# Nanobody mutations against a Psychrosphaera DUF1579 protein

The target is a DUF1579 domain-containing protein from Psychrosphaera.

Target sequence: MNMKKIYCLLLSITLFCSSPYIHSETSQEEQVHLNLMSNVIGGKWWLGTDSYKVFEWGLGRTQIKMKHFMIEAGNEYIVSEGFFYYSPDSFSIKGISTFQKKGKAPELLEYFGNVENGSLEFIYKSITLDGEIEIYTETWKWVNENQYQWMLVSLEDDIPAKKGVYIRKPN

Starting nanobody, numbered sequentially along the chain: QVQLQESGGGLVQAGGSLRLSCVASGRDLSLWLVVWFRQAPGKERKFVAAIFGRITIYAESVKGRFTISRDNAKNTVHLQMNSLKPEDTAVYYCHSLEISSGESYWGKGTQVTVSS

Predicted structure:
């Protein structure tokens, strides 16, 4: 249990116990619930060949920034950006982004997420320019560190669920 | 098999209150997304409020007046509606969704009528 503590006691007469080894890991605090999402950081997460998402840490690891790109006729363009953060008052992951496909009206997306059995489950509301609200659910079920199953369900319509697989590729 | 039953609707004067209930049989609602929708005569069904775990979400038009809550012991979700207005008149529907499977169920609805 305390091998580092035992070594420190054995070496406490020396300068090593007054050194950074004893003071290690005190300068950063991990965001508990946001760290459950941290596997998304890095690489490009592809949905087929048509689009990909990139996730990066933001300010002090207090947020995960997201950009979503689409590929059309060999040209890539951004369709969404936003960020996720931990909300201690609701004990949940929240997010906000805007979404706009080329030639379409923009939407504001507000995300509310939980972790369930290692998977991420989001509820989000989509708010159109005229103030209409649609509710969706979105799940990310990990297959491995570089692959998750994605499902999107609209609660407003008789639209069939959309499904896909995101695969992380280097670069 | 899951069945949802709404109750608590009725006729109320503007400024009054009602408490709607959505009771499930067959499955535990504490693990499910539960959403209240409403549909006014001749209009599209619209989102009112949702609860999932500790997360609550409200339409802007009801925020501050309506409160969604869950009683896990009774497998019931409530919608407390205060400061009711004539524009709140609608049939209110309970909808539940098991997010991981996509299975969902609708109740039959309960009428709320707010007189001026």
């Amino acid at each position: 249990m305390n091998m580092k503590k035992i070594y420190c006691l054995l070496l406490s007469i020396t300068l090593f116990c007054s050194s950074p080894y004893i003071h290690s890991e005190t300068s950063q605090e991990e965001q508990v619930h946001l760290n459950l999402m941290s596997n998304v950081i890095g690489g490009k997460w592809w949905l087929g060949t048509d689009s990909y998402k990139v996730f990066e840490w933001g300010l002090g690891r207090t947020q995960i920034k997201m950009k979503h790109f689409m590929i059309e006729a060999g040209n890539e363009y951004i369709v969404s950006e936003g960020f996720f953060y931990y909300s201690p008052d609701s004990f949940s992951i929240k997010g906000i982004s805007t979404f706009q496909k080329k030639g379409k009206a923009p939407e504001l997306l507000e995300y509310f997420g939980n972790v369930e059995n290692g998977s991420l489950e989001f509820i989000y509301k989509s708010i159109t320019l005229d103030g209409e609200i649609e509710i969706y659910t979105e799940t990310w079920k990990w297959v491995n560190e570089n692959q998750y199953q994605w499902m999107l369900v609209s609660l407003e319509d008789d639209i069939p669920a959309k499904k896909g697989v995101y695969i992380r590729k280097p670069n | 098999q899951v069945q949802l039953q709404e109750s608590g609707g009725g006729l109320v004067q503007a400024g009054g209150s009602l408490r709607l209930s959505c009771v499930a049989s067959g499955r535990d609602l504490s693990l499910w997304l539960v959403v209240w929708f409403r549909q006014a005569p001749g209009k599209e069904r619209k989102f009112v409020a949702a609860i999932f775990g500790r997360i609550t979400i409200y339409a802007e038009s009801v925020k501050g007046r309506f409160t969604i809550s869950r009683d896990n012991a009774k497998n019931t979700v409530h919608l407390q509606m205060n400061s009711l207005k004539p524009e709140d008149t609608a049939v209110y529907y309970c909808h539940s969704l098991e997010i991981s499977s996509g299975e969902s169920y609708w109740g039959k609805g309960t009428q709320v009528t707010v007189s001026s």

All structures and binding outcomes here are computed predictions, not measurements.

Trial 1. Benchmarked against the running best, which is the starting nanobody, the p.Leu33Trp variant ranks lower for predicted binding. Leu33, in CDR1, sits against the target's Ile123 and Leu155. With tryptophan the binder cannot be placed reliably, perhaps because the indole is too bulky for this hydrophobic spot.

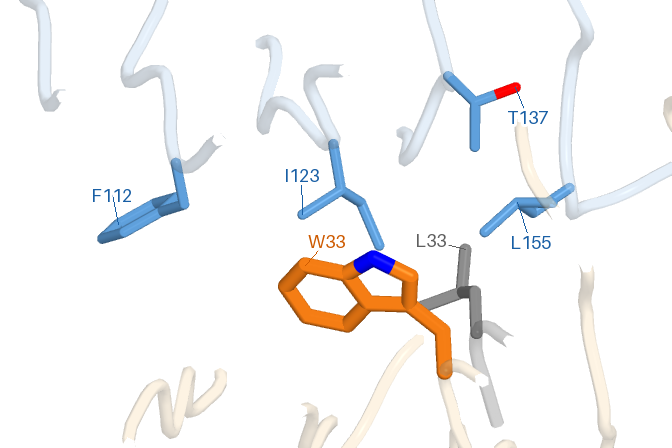
Close-up of p.Leu33Trp with target Phe112, Ile123, Thr137 and Leu155, showing the old side chain in gray, the new one in orange and target residues in blue. The close-ups each come from a single predicted structure, whose polar contacts are dashed; the text counts only contacts that most of the models share.

Trial 2. In the variant with p.Arg54Trp and p.Ser100Trp, the predicted bond with the target is weaker than in the running best. Arg54 in CDR2 lies against target Phe91, and Ser100 in CDR3 makes a backbone hydrogen bond to target Lys141. The variant's pose is uncertain, and either large ring could be responsible.

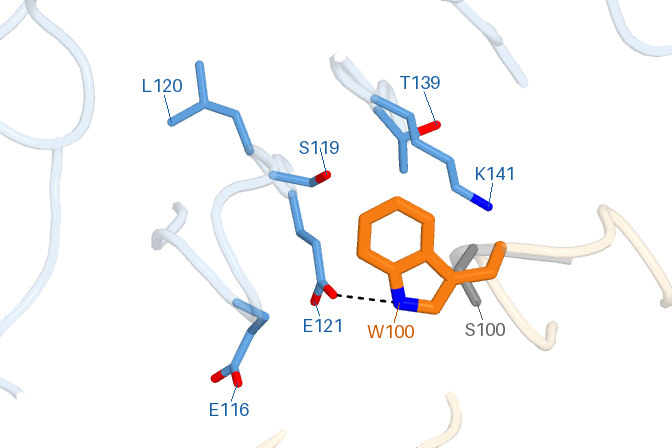
Close-up of p.Ser100Trp with target Glu121, Thr139 and Lys141.

Trial 3. Together, p.Phe52Ile and p.Ser100Lys likely make the binder much looser than the running best. No dependable pose emerges. Isoleucine removes the CDR2 ring that meets target Asn114 and Ile123, while lysine may bring a positive charge too near target Lys141.

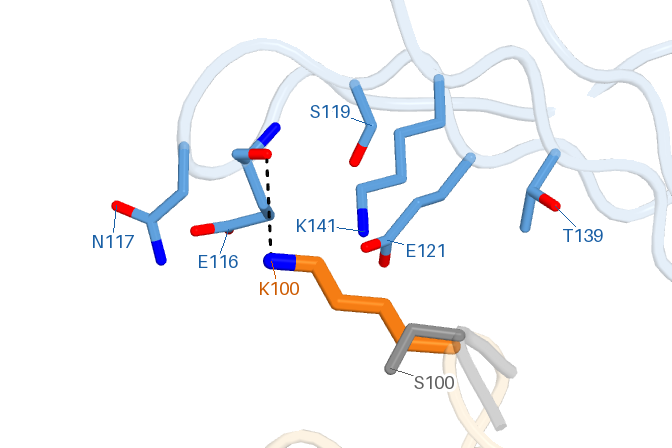
Close-up of p.Ser100Lys with target Glu116, Glu121 and Lys141.

Trial 4. Predicted affinity for p.Ile57Gly is severely compromised relative to the running best. Ile57 in CDR2 covers the target's Phe112 and Ile123. Glycine removes that hydrophobic side chain and adds backbone flexibility, which probably explains why the binder no longer settles into a clear position.

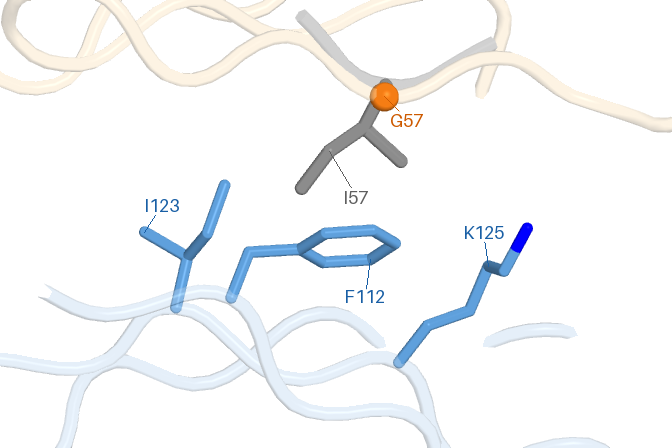
Close-up of p.Ile57Gly with target Phe112, Ile123 and Lys125.

Trial 5. Set against the running best, p.Ser100Leu ranks far lower for predicted binding, with no trustworthy pose. Serine's hydrogen bond to target Lys141 uses the backbone, so it does not directly explain the loss. All three replacements are larger, suggesting that a small polar residue suits this loop, though only leucine is tested alone.

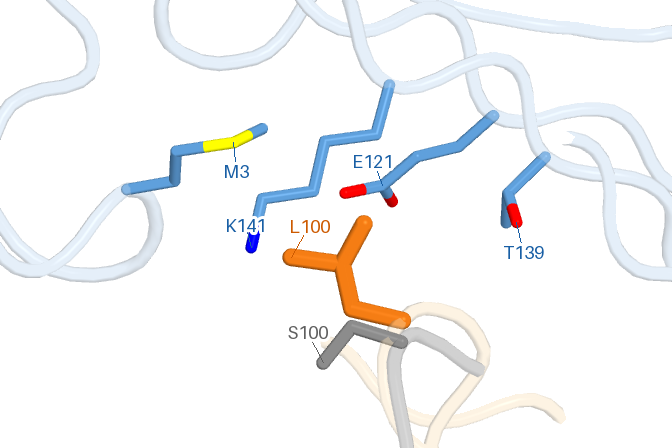
Close-up of p.Ser100Leu with target Glu121, Thr139 and Lys141.

Trial 6. With p.Arg54Asn and p.Ser104Gln, the modelled bond with the target is stronger than in the running best, and both mutations are carried forward. Asn54 only grazes target Ser90 and Phe91, whereas Gln104 in CDR3 reaches target Val153 from a position that had no steady contact. The binder's Lys46 also gains a salt bridge to target Glu132, while its Ile55 leaves target Ser92. Gln104's longer reach may help, but neither mutation is isolated.

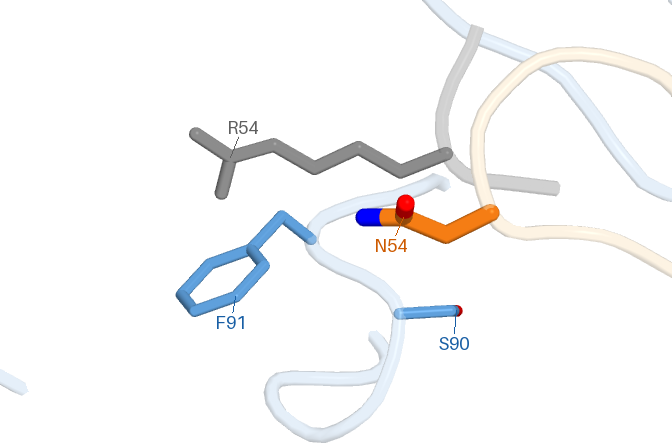
Close-up of p.Arg54Asn with target Ser90 and Phe91.

Trial 7. The pair p.Ile99Glu and p.Gln104Asn likely gives a far looser binder than the running best, and the pose becomes unreliable. Ile99 in CDR3 rests on target Glu121, Ile123 and Thr137, so glutamate would put one carboxylate beside another. The shorter Asn104 may also fall short of target Val153.

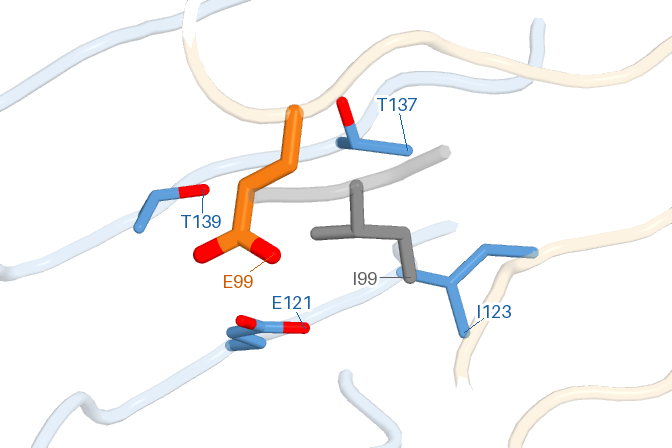
Close-up of p.Ile99Glu with target Glu121, Ile123 and Thr137.

Trial 8. For p.Leu97Phe, predicted affinity is compromised relative to the running best. The ring keeps this CDR3 position's contacts with target Thr137 and Val153 and adds Leu155. Elsewhere, however, the binder's Val35, Phe47 and Ile57 lose target Leu155, Ile133 and Lys125, respectively. The extra bulk seems to buy a local contact at the expense of the wider fit.

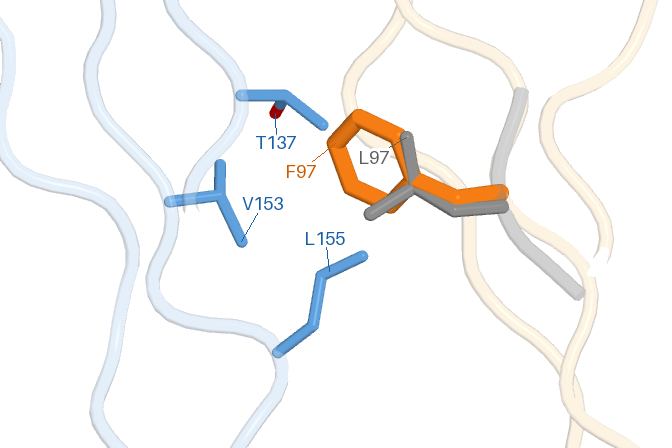
Close-up of p.Leu97Phe with target Thr137, Val153 and Leu155.

Trial 9. Compared with the running best, the variant with p.Ile99Lys and p.Gln104Tyr ranks far lower for predicted binding. Lysine might in principle pair with target Glu121, yet no convincing pose forms. Position 99 may need nonpolar contact more than a complementary charge, although tyrosine could also fit poorly at target Val153.

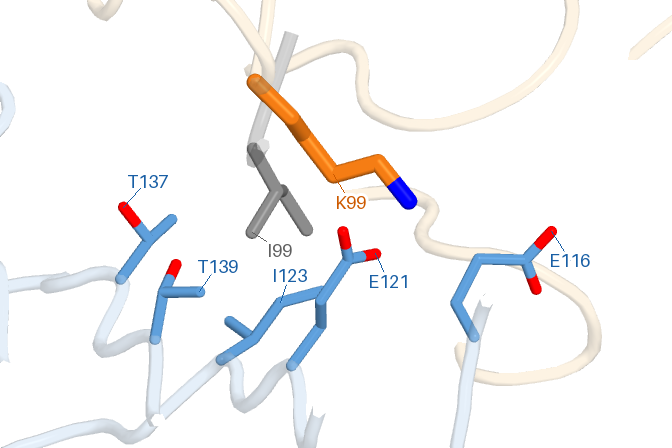
Close-up of p.Ile99Lys, laid onto the earlier design's pose, with target Glu121, Ile123 and Thr137.

Trial 10. In the variant carrying p.Phe52Pro and p.Tyr58Asn, the predicted bond is much weaker than in the running best, and the placement is doubtful. Phe52 leans on target Ile123, while Tyr58 only brushes target Ile133. Proline could both remove the firmer contact and distort CDR2, but its effect cannot be separated from asparagine's.

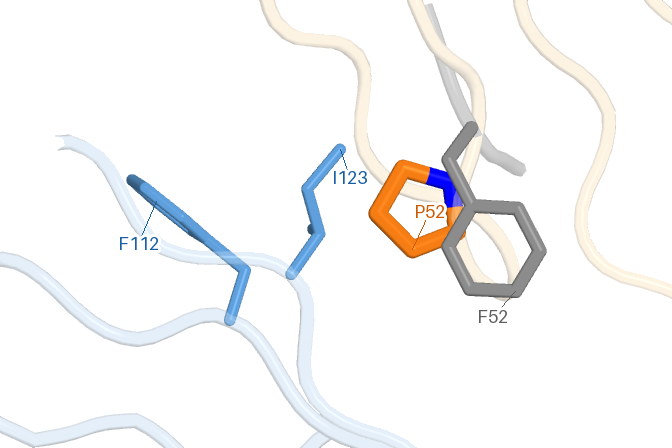
Close-up of p.Phe52Pro with target Phe112 and Ile123.

Trial 11. On its own, p.Ile99Phe likely makes the binder tighter than the running best, and it is kept. Phenylalanine retains target Glu121 and Thr137, trades Ile123 for Phe122, and adds a backbone hydrogen bond to Thr139. In CDR2, Phe52, Ile55 and Ile57 gain target Glu121, Ser92 and Ile123, respectively, while the binder's Val35 and Phe47 lose target Leu155 and Ile133. A flat, nonpolar ring appears to seat the binder better across these strands.

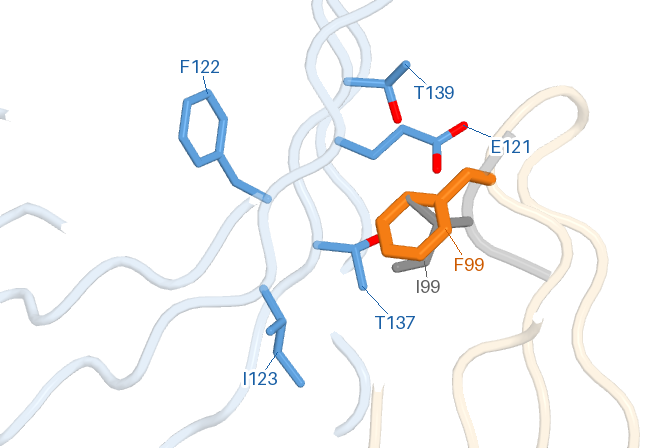
Close-up of p.Ile99Phe with target Glu121, Phe122, Ile123, Thr137 and Thr139.

Trial 12. Predicted affinity for p.Phe52Arg with p.Leu97Phe is improved over the running best, and both are carried forward. Phe52 touched target Asn114 and Glu121; arginine instead lies along Glu121 and Ile123 and forms a salt bridge with Glu121. Phe97 again adds target Leu155, and the binder's framework Phe37 gains target Ile135. Since p.Leu97Phe alone was unfavorable in trial 8, either arginine outweighs its cost or the ring fits better alongside Arg52 and Phe99.

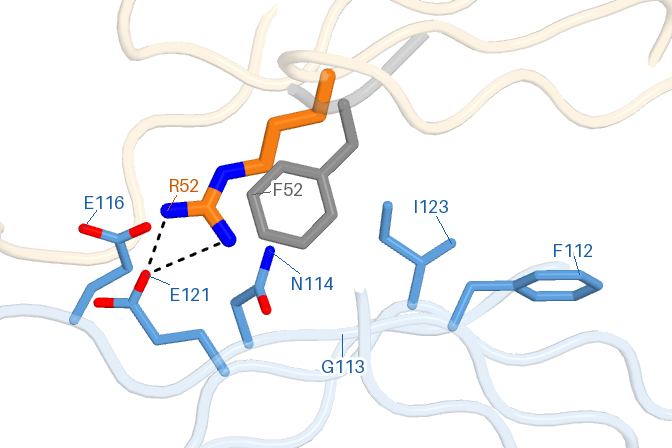
Close-up of p.Phe52Arg with target Asn114, Glu121 and Ile123.

Trial 13. Next to the running best, the variant with p.Ile55Trp and p.Phe99His ranks far lower for predicted binding and has no well-defined pose. Ile55 fits against target Ser92, Phe112 and Gly113, where tryptophan may be too large. Histidine keeps a ring at position 99, but offers target Phe122 and Thr137 a smaller, more polar one.

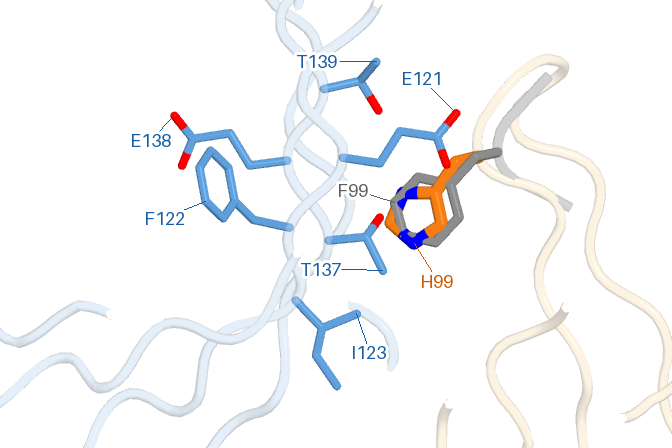
Close-up of p.Phe99His with target Glu121, Phe122 and Thr137.

Trial 14. With p.Arg52Asp and p.Phe99Asn, the computed bond is far weaker than in the running best. Aspartate replaces the salt-bridge partner of target Glu121 with a like charge, and asparagine gives up the aromatic surface against target Phe122 and Thr137. Either could account for the unresolved pose.

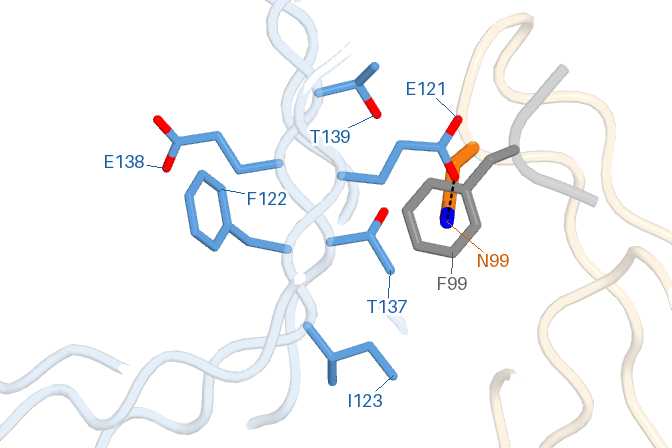
Close-up of p.Phe99Asn with target Glu121, Phe122 and Thr137.

Trial 15. Combining p.Ile55Leu and p.Tyr58His likely leaves the binder looser than the running best. Leucine keeps target Phe112 but loses Ser92 and Gly113, and the neighboring Asn54 loses target Ser90. His58 skims target Lys125 just as tyrosine did. The contacts suggest that isoleucine's branching matters, though histidine may contribute.

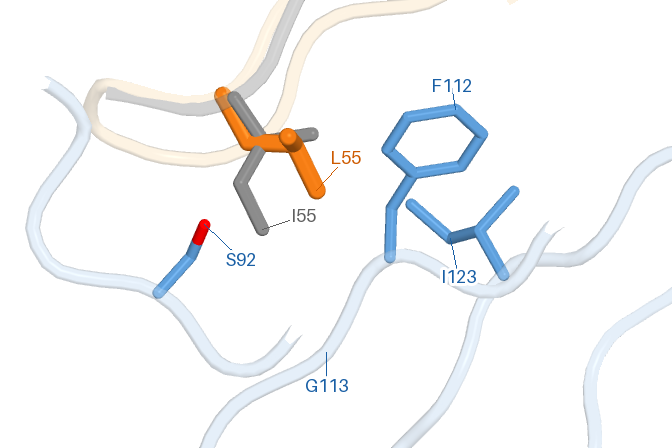
Close-up of p.Ile55Leu with target Ser92, Phe112 and Gly113.

Trial 16. For p.Ile57Glu with p.Phe99Asp, predicted affinity is heavily compromised against the running best, and no credible pose remains. Ile57 meets target Phe112, Ile123 and Lys125, and any attraction of glutamate to that lysine would probably come at the cost of hydrophobic contact. Asp99 also risks repulsion from target Glu121.

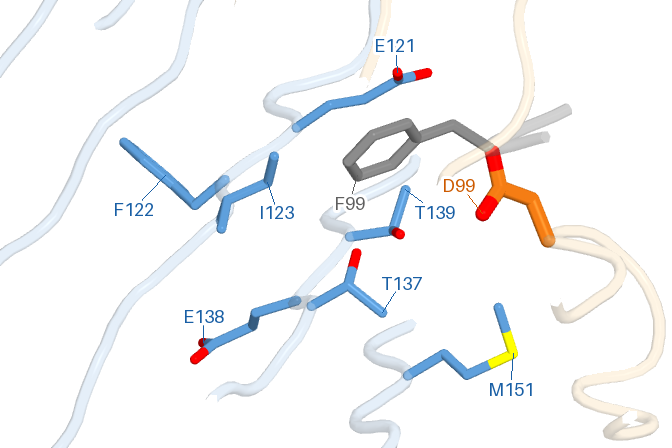
Close-up of p.Phe99Asp with target Glu121, Phe122 and Thr137.

Trial 17. Benchmarked against the running best, the variant with p.Arg52Lys and p.Gln104Met ranks about equally for predicted binding and is not adopted. Lysine keeps target Ile123 but loses Glu121 and the salt bridge. Met104 grazes only target Val153, where glutamine also brushed Ser154 and Leu155. The salt bridge may therefore be dispensable, unless methionine compensates in a way the contacts do not show.

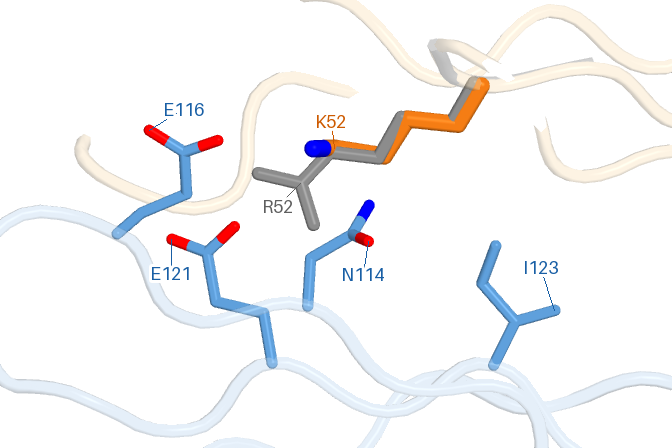
Close-up of p.Arg52Lys with target Glu121 and Ile123.

The overall best is the design from trial 12, carrying p.Phe52Arg, p.Arg54Asn, p.Leu97Phe, p.Ile99Phe and p.Ser104Gln. Its predicted binding is far better than the starting nanobody's, and its interface is modelled with confidence.

Final sequence: QVQLQESGGGLVQAGGSLRLSCVASGRDLSLWLVVWFRQAPGKERKFVAAIRGNITIYAESVKGRFTISRDNAKNTVHLQMNSLKPEDTAVYYCHSFEFSSGEQYWGKGTQVTVSS

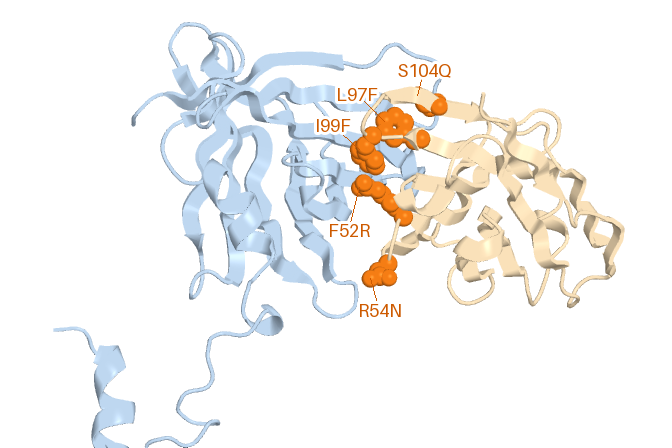
The whole final complex, with the target pale blue, the binder pale orange and side chains that differ from the start as orange spheres.

Against this target, the predictions favor well-fitted hydrophobic side chains laid across its strands. In CDR1 and CDR2, they favor Leu33 against target Ile123, Ile55 against target Ser92, Phe112 and Gly113, and Ile57 against target Phe112, Ile123 and Lys125. In CDR3, the clearest gain is an aromatic ring at 99, over target Glu121, Phe122 and Thr137. The binder's Phe37, Phe47, His95 and Phe97 cover the patch around target Ile135 and Leu155, though Phe97 is favored only in company with Arg52 and Phe99. A long, basic side chain suits binder position 52 near target Glu121, while Asn54 and Gln104, favored as a pair, make lighter contacts.

The predictions argue against tryptophan at binder position 33, glycine at 57 and larger residues at 100. Less certainly, because these mutations come in pairs, they disfavor polar or charged residues at 99, shorter side chains at 52, reshaping Ile55 and an acid at 57.